User: An arginine stands out just before the double-glycine tail of this target, the sulfur carrier protein ThiS from Pseudomonadota. The binder is an antibody Fv, numbered sequentially along each chain.

Target: MRIQVNGRPREVTATTLQALLRELGYDDQKVGTALNQEFVRDKDRDSTPLQEGDAVEIVTPRQGG

Starting design: VH: QVQLVQSGAEVKKPGSSVKVSCKASGGSISKQAISWVRQAPGQGLEWMGWILPFFGFTNYAQKFQGRVIITADESSNTAYMELNSLKSEDTAVYYCAKEEIEISRRLGEIAFGDFSIWGQGTMVTVSS VL: DIVLTQTPLSLPVSLGDQASISCRSSQSLLSSDGNTYLHWYLQKPGQSPKLLIYKVSNRASGVPDRFSGSGSGTDFTLKISRVEAEDLGVYFCSQQLSDDNATFGAGTKLELK

Backbone model:
């Protein structure tokens, strides 16, 4: 499946947002997520399906300028 | 237009705690950053910390780390600031403020900007 | 922590004067995202602070065009082209370059001579 992650194309095997975070190595980090410009809560990530061409943002609060 | 209304003035003894509320109207606090800023009498402004309720993010100024707890109740559209182990130098007006955020998609970051809307302030007096 | 130094601390004026307030940062406020996170607030007596200028030079909604901000890096200026009675109060600059460090200048009191 081809998606965008933080504006960069990625080939992924994940089918949900939570599985994507696990595949990309974020499973032990506190992050914010959006799917197609809509924020998705941590608790809802397992039930949020990914589709071909989706845009995912994975974000953290900025530390240091 | 969002408005922030804070709880009333409090008088506290040293060593006690205070919890100030900040209720939003005209918009949800869930996807907004709420910051807390205090001002001692005749003094400048001092930032204490922020909360972004939707993701459960919080952070605190180093000075207050371990003494301040910032929370939010999304069902009541209210943010809270609790300050523990009060001292006389904690006597101040405590403000909540809506903090503007920006998402840098390329950098994967949430940037924090200006304080666009302020509550009316809550006077907390700490005296023996 | 980033220190913001405001000058002057007190600025006596007559109505109609031009006023200029300086804010100097102990380090650059330019972020890697290209923004400069320097903001200006006015606090009138007995009131909460109100946003005037964000990111150096952008006027907040409802702020008259007699207010302007300028500067870059570490040196910033707020100007009022013609002071009105409603402009009296204390002006603060602020920065939040990172999520755990927001600071304010000590304030500049704009007051009548």

How is that arginine held?

Model: Target R62 lies against the light chain, in a salt bridge with light D33. The heavy chain covers target F39 and runs alongside target V59 to P61. All structures and binding effects here are computed predictions, not experimental findings.

User: If heavy K31A and light L97F go in, is the complex more or less stable?

Model: Less stable, by prediction. In CDR-H1, alanine loses the lysine's contact with target F39. In CDR-L3, phenylalanine keeps the backbone hydrogen bond to target R62 and reaches G64 and G65, but light S31 loses its bond to R62. Either replacement could be responsible, and the start remains the working design.

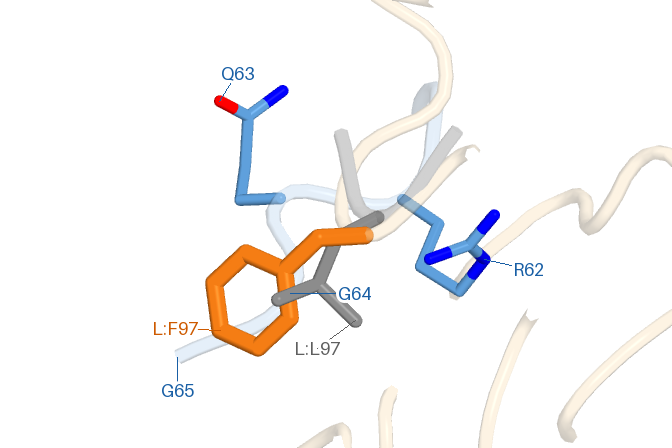
Light L97F beside target R62 to G65, with the old side chain gray, the new one orange and the target's residues blue. These views use one predicted model apiece and draw its polar contacts as dashes; the text goes by what most predictions agree on, which may be fewer bonds.

User: What do you anticipate for heavy F57R?

Model: A steep predicted decline. This CDR-H2 phenylalanine rests on target K30, V31, G32 and P61, and the mutant cannot be placed reliably. Arginine probably suits that largely nonpolar surface poorly, especially beside a lysine.

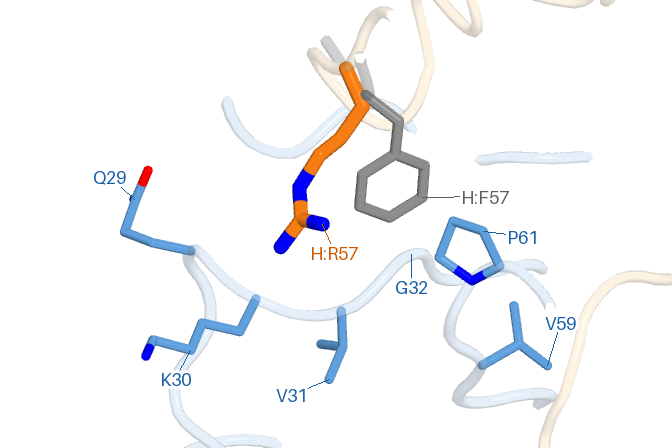
Heavy F57R with target K30, V31, G32 and P61.

User: How do heavy F54I and light L97M alter the interaction?

Model: They are predicted to enhance it, and this mutant becomes the working design. In CDR-H2, isoleucine keeps target F39 and R41 while heavy F55 takes over V40. Heavy I101 now meets F39 too, so the smaller side chain may let its neighbors settle closer. Light M97 only grazes R62, losing the backbone hydrogen bond. The pair shares the credit.

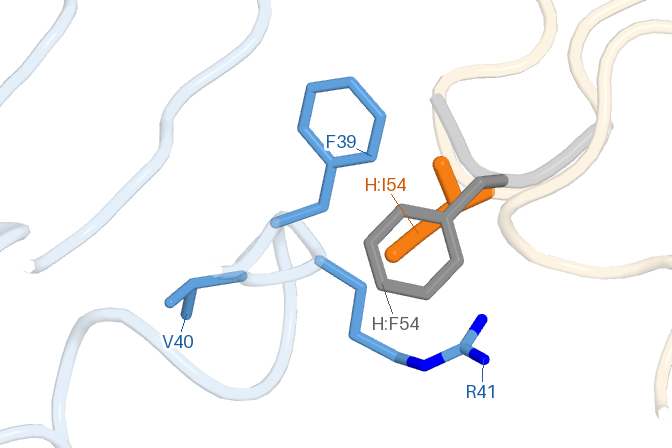
Heavy F54I with target F39, V40 and R41.

User: Is the complex more or less stable with heavy R105Y and light S31Y?

Model: Less stable in the model, so both are dropped. At heavy 105 in CDR-H3, tyrosine still touches target E57 but cannot form the arginine's salt bridge. At light 31 in CDR-L1, a hydrogen bond to target R62 becomes simple packing. Either polar loss could matter.

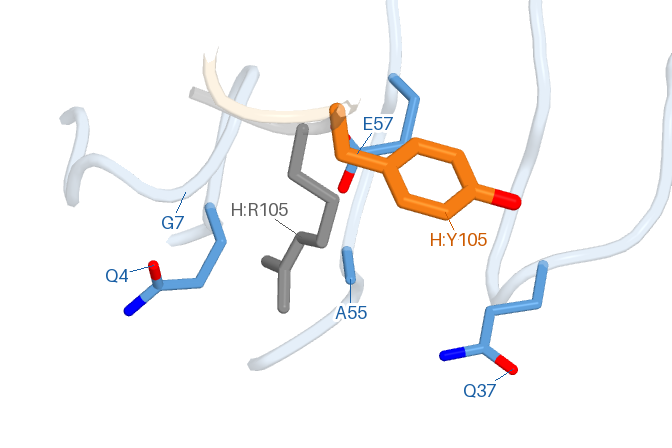
Heavy R105Y near target Q4, G7 and E57.

User: What would you expect from heavy I110P?

Model: A large decline in predicted binding. This CDR-H3 residue touches target V59 and pairs its backbone with T60 and R62. Proline keeps the V59 contact but loses the pairing, probably because it lacks an amide hydrogen and constrains the loop.

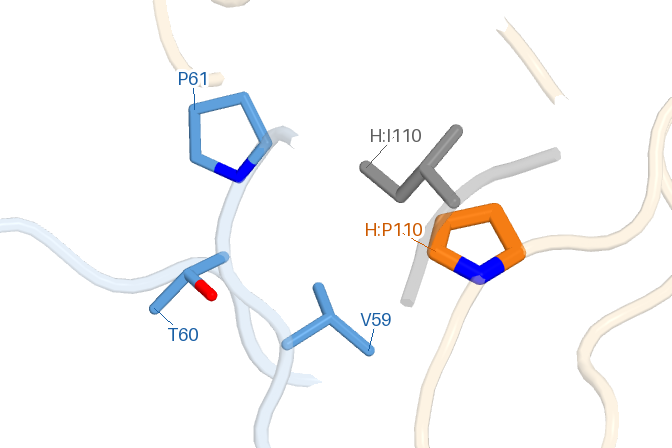
Heavy I110P beside target V59, T60 and P61.

User: State the effect of heavy L52Y, I103F, I110T and F112E together.

Model: The modelled interaction is greatly diminished, with no dependable placement. In the working design, L52 in CDR-H2 touches target F39, while in CDR-H3, I103 meets F39 and E57, I110 meets V59 and F112 meets P61. Larger rings may crowd this greasy patch and polar groups may suit it badly, but no single cause is isolated.

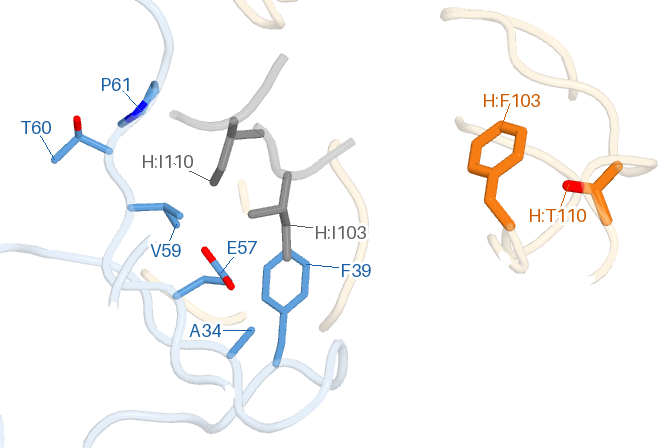
Heavy I103F and I110T, laid onto the earlier design's pose, near target F39, E57 and V59 to P61.

User: Do heavy F55N and R106G make the complex more or less stable?

Model: Much less stable, the prediction says. F55 in CDR-H2 spans target G32, T33, F39 and V40, whereas asparagine reaches only G32 and F39. R106 in CDR-H3 merely brushes target N6 and G7. The lost ring is the likelier cause, though glycine could also loosen the loop.

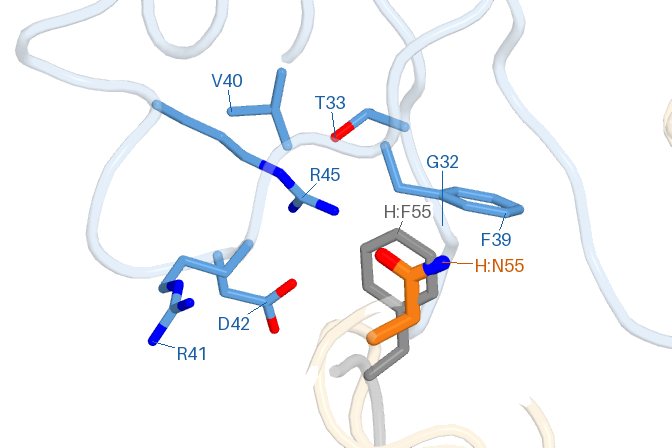
Heavy F55N with target G32, T33, F39 and V40.

User: What outcome do you anticipate for heavy L52P, I54F, I101V and S104P?

Model: A severe predicted decline, with no trustworthy arrangement of the complex. Heavy L52, I54 and I101 all touch target F39 in the working design, and S104 skims R62. Prolines in both CDR-H2 and CDR-H3 might distort the loops around F39, although the effects cannot be separated.

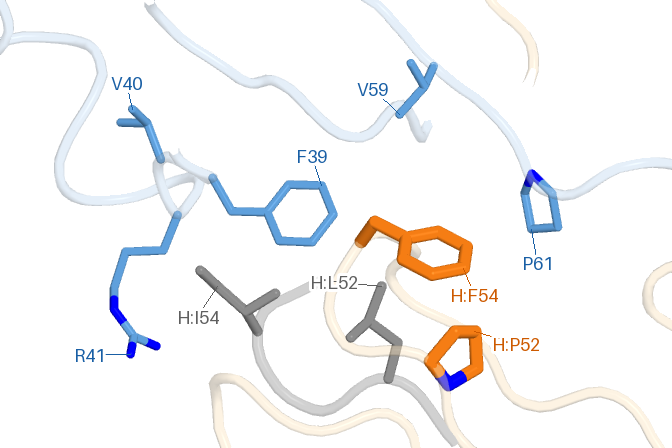
Heavy I54F and L52P, laid onto the earlier design's pose, near target F39, V40 and R41.

User: How does heavy K31W change the interaction?

Model: It is predicted to diminish it sharply. In the working design, the lysine forms a salt bridge with target E38 and a hydrogen bond to the F39 backbone. Tryptophan touches F39 but makes neither bond, and heavy I54 and I101 lose F39. Its bulk may be displacing them.

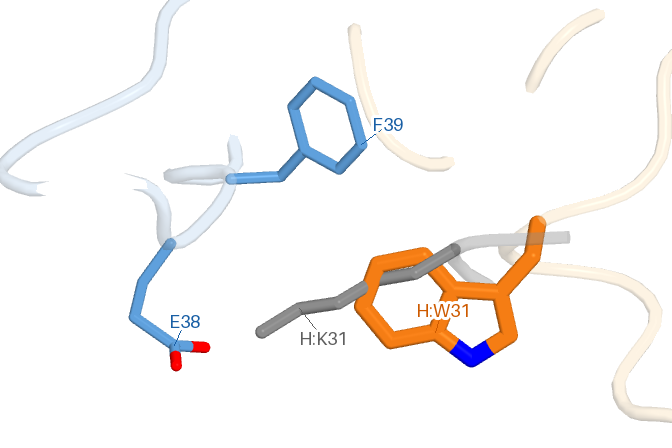
Heavy K31W beside target E38 and F39.

User: With light D99S, is the complex more or less stable?

Model: More stable, as computed, and it enters the working design. This CDR-L3 position keeps its contact with target P61 and its backbone pairing with R62, while serine adds a hydrogen bond to the R62 backbone. A hydroxyl can donate to a carbonyl where a charged aspartate cannot, which plausibly explains the gain. Heavy R105 and R106 also pick up hydrogen bonds to target Q4 and G7.

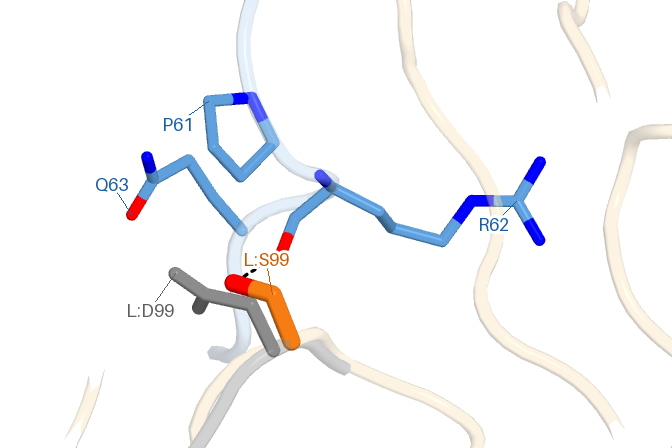
Light D99S with target P61, R62 and Q63.

User: What do you anticipate from heavy R106L?

Model: Essentially no predicted change, so the arginine stays. It bonds to the backbone of target G7 but sits near the like-charged R8. Leucine simply leans on G7, and the lost bond and relieved repulsion may cancel.

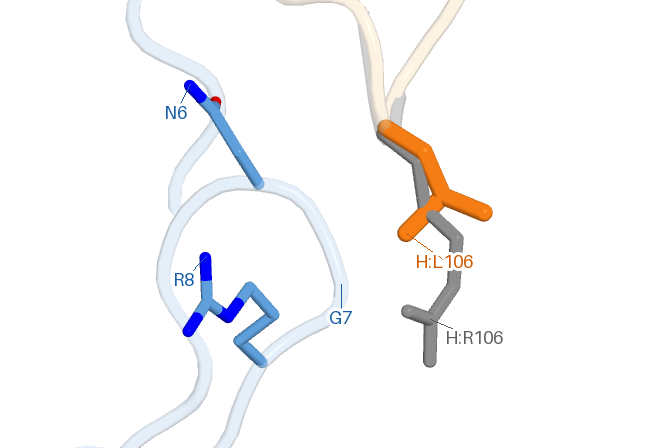
Heavy R106L near target N6, G7 and R8.

User: State how heavy K31T and I110L, with light S32R and Q96T, alter the interaction.

Model: The predicted interaction is enhanced, and all four join the working design. Heavy T31 stays on target F39. Heavy L110 preserves the backbone pairing with T60 and R62 and now reaches F39 as well as V59. In CDR-L1, light 32 goes from no lasting contact to bonding with the backbone of target Q63 and G65, despite the nearby charge of R62. Light 96 in CDR-L3 has no stable contact either way. L110 and R32 look like contributors, but neither is tested alone.

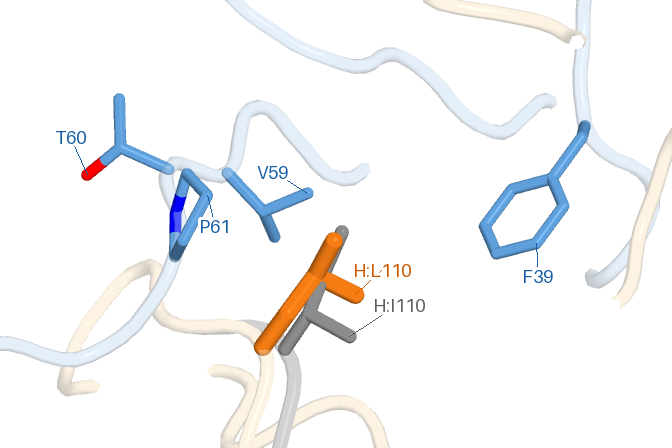
Heavy I110L with target F39, V59, T60 and P61.

User: Would heavy E109K leave the complex more or less stable?

Model: Far less stable, by prediction. This CDR-H3 glutamate forms a salt bridge with target R62, while lysine makes only glancing contacts. Heavy G108 also loses its backbone bond to T60, and L110 its bond to R62. Charge repulsion probably unsettles the whole stretch.

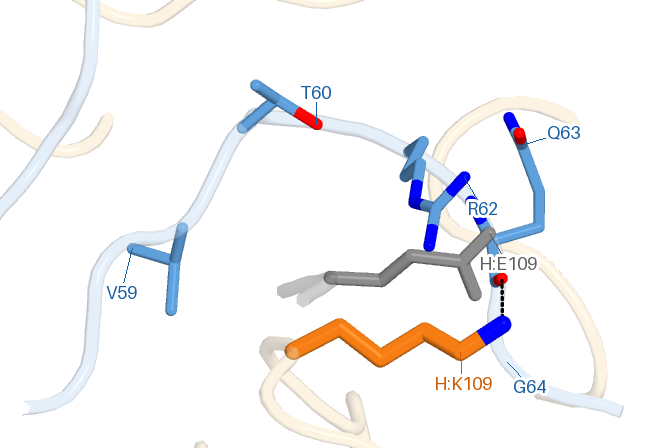
Heavy E109K near target V59, T60 and R62 to G64.

User: What would you expect of heavy G56T?

Model: About the same predicted binding, so glycine is kept. This CDR-H2 position bonds to target K30 through its backbone, which threonine does too, apparently without adding anything.

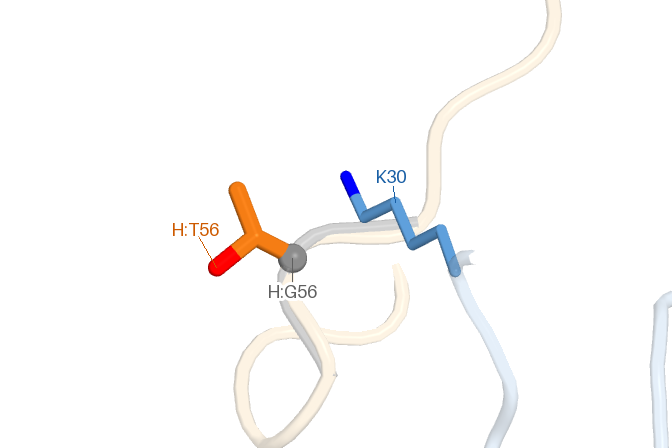
Heavy G56T beside target K30.

User: How do heavy G108V and light S98L affect the interaction?

Model: They greatly diminish it in the model. Valine in CDR-H3 touches target N6 but loses the glycine's backbone bond to T60. Leucine in CDR-L3 lies along R62 to G64 but loses the serine's hydrogen bond to G64, and light R32 lets go of the tail. Added bulk seems a poor trade for these bonds, whichever replacement matters more.

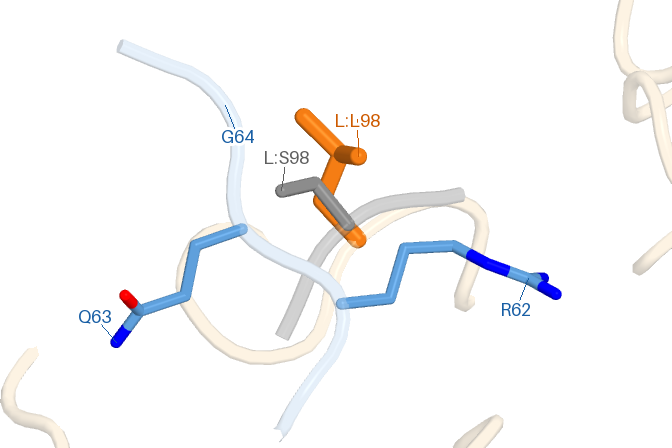
Light S98L with target R62, Q63 and G64.

User: If heavy T31I goes in, is the complex more or less stable?

Model: About equally stable, as predicted, and threonine stays. Both side chains are compact and branched and touch target F39, so the hydroxyl appears dispensable.

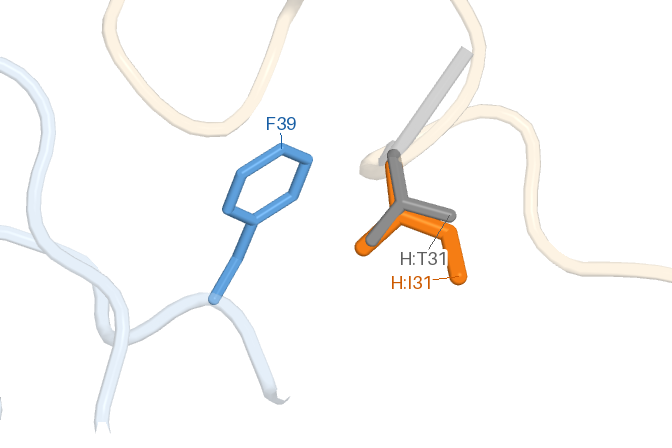
Heavy T31I beside target F39.

User: What do you anticipate for heavy I54F and G108P with light M97L and S99D?

Model: A large predicted decline, so none is kept. Apart from G108P, these restore starting residues. Heavy F54 regains target V40, while heavy F55 loses T33 and R41. Light L97 trades contact with G65 for a backbone bond to R62, and light D99 lacks the serine's extra bond. Heavy P108 keeps the bond to T60, so its contacts reveal no penalty. Undoing earlier gains probably accounts for part of the drop.

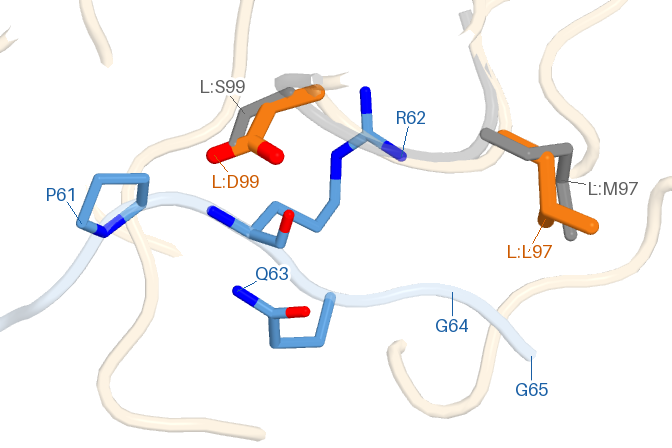
Light S99D and M97L with target P61 to G65.

User: Which design comes out best overall?

Model: The one carrying heavy K31T, F54I and I110L with light S32R, Q96T, L97M and D99S. It is predicted to bind far better than the start, with a confidently modelled interface.

Final design: VH: QVQLVQSGAEVKKPGSSVKVSCKASGGSISTQAISWVRQAPGQGLEWMGWILPIFGFTNYAQKFQGRVIITADESSNTAYMELNSLKSEDTAVYYCAKEEIEISRRLGELAFGDFSIWGQGTMVTVSS VL: DIVLTQTPLSLPVSLGDQASISCRSSQSLLSRDGNTYLHWYLQKPGQSPKLLIYKVSNRASGVPDRFSGSGSGTDFTLKISRVEAEDLGVYFCSQTMSSDNATFGAGTKLELK

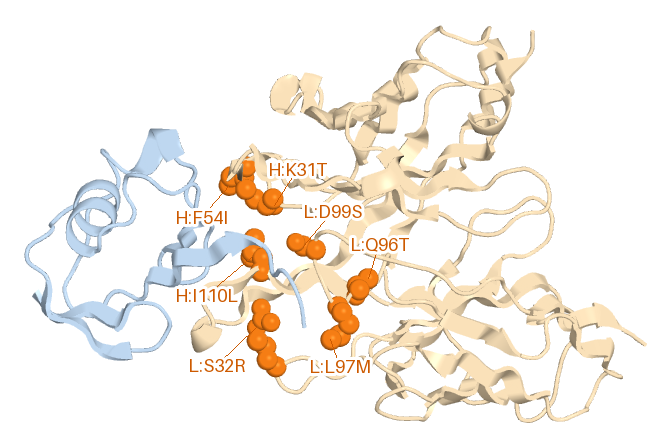
The whole final complex, with the target pale blue, the binder pale orange and side chains that differ from the start as orange spheres.

User: So what does this target want from a binder?

Model: The predictions favor a snug nonpolar surround for target F39, with aliphatic residues at heavy 52, 54, 101, 103 and 110 and a compact threonine or isoleucine at heavy 31. They favor phenylalanines at heavy 55 and 57 over the surface around target G32, and at heavy 112 against P61.

Along target T60 to G65, they favor backbone hydrogen bonds, supplied by heavy G108 and L110 and light R32, S98 and S99. Target R62 suits acidic partners at heavy 109 and light 33, and target E57 suits arginine at heavy 105. Heavy 56 and 106 tolerate the replacements tried.

The clearest predicted liabilities are proline at heavy 110, positive charge at heavy 57 or 109, and tryptophan at heavy 31. Trading hydrogen bonds or salt bridges for bulk also looks unfavorable, though that evidence comes mostly from combined replacements.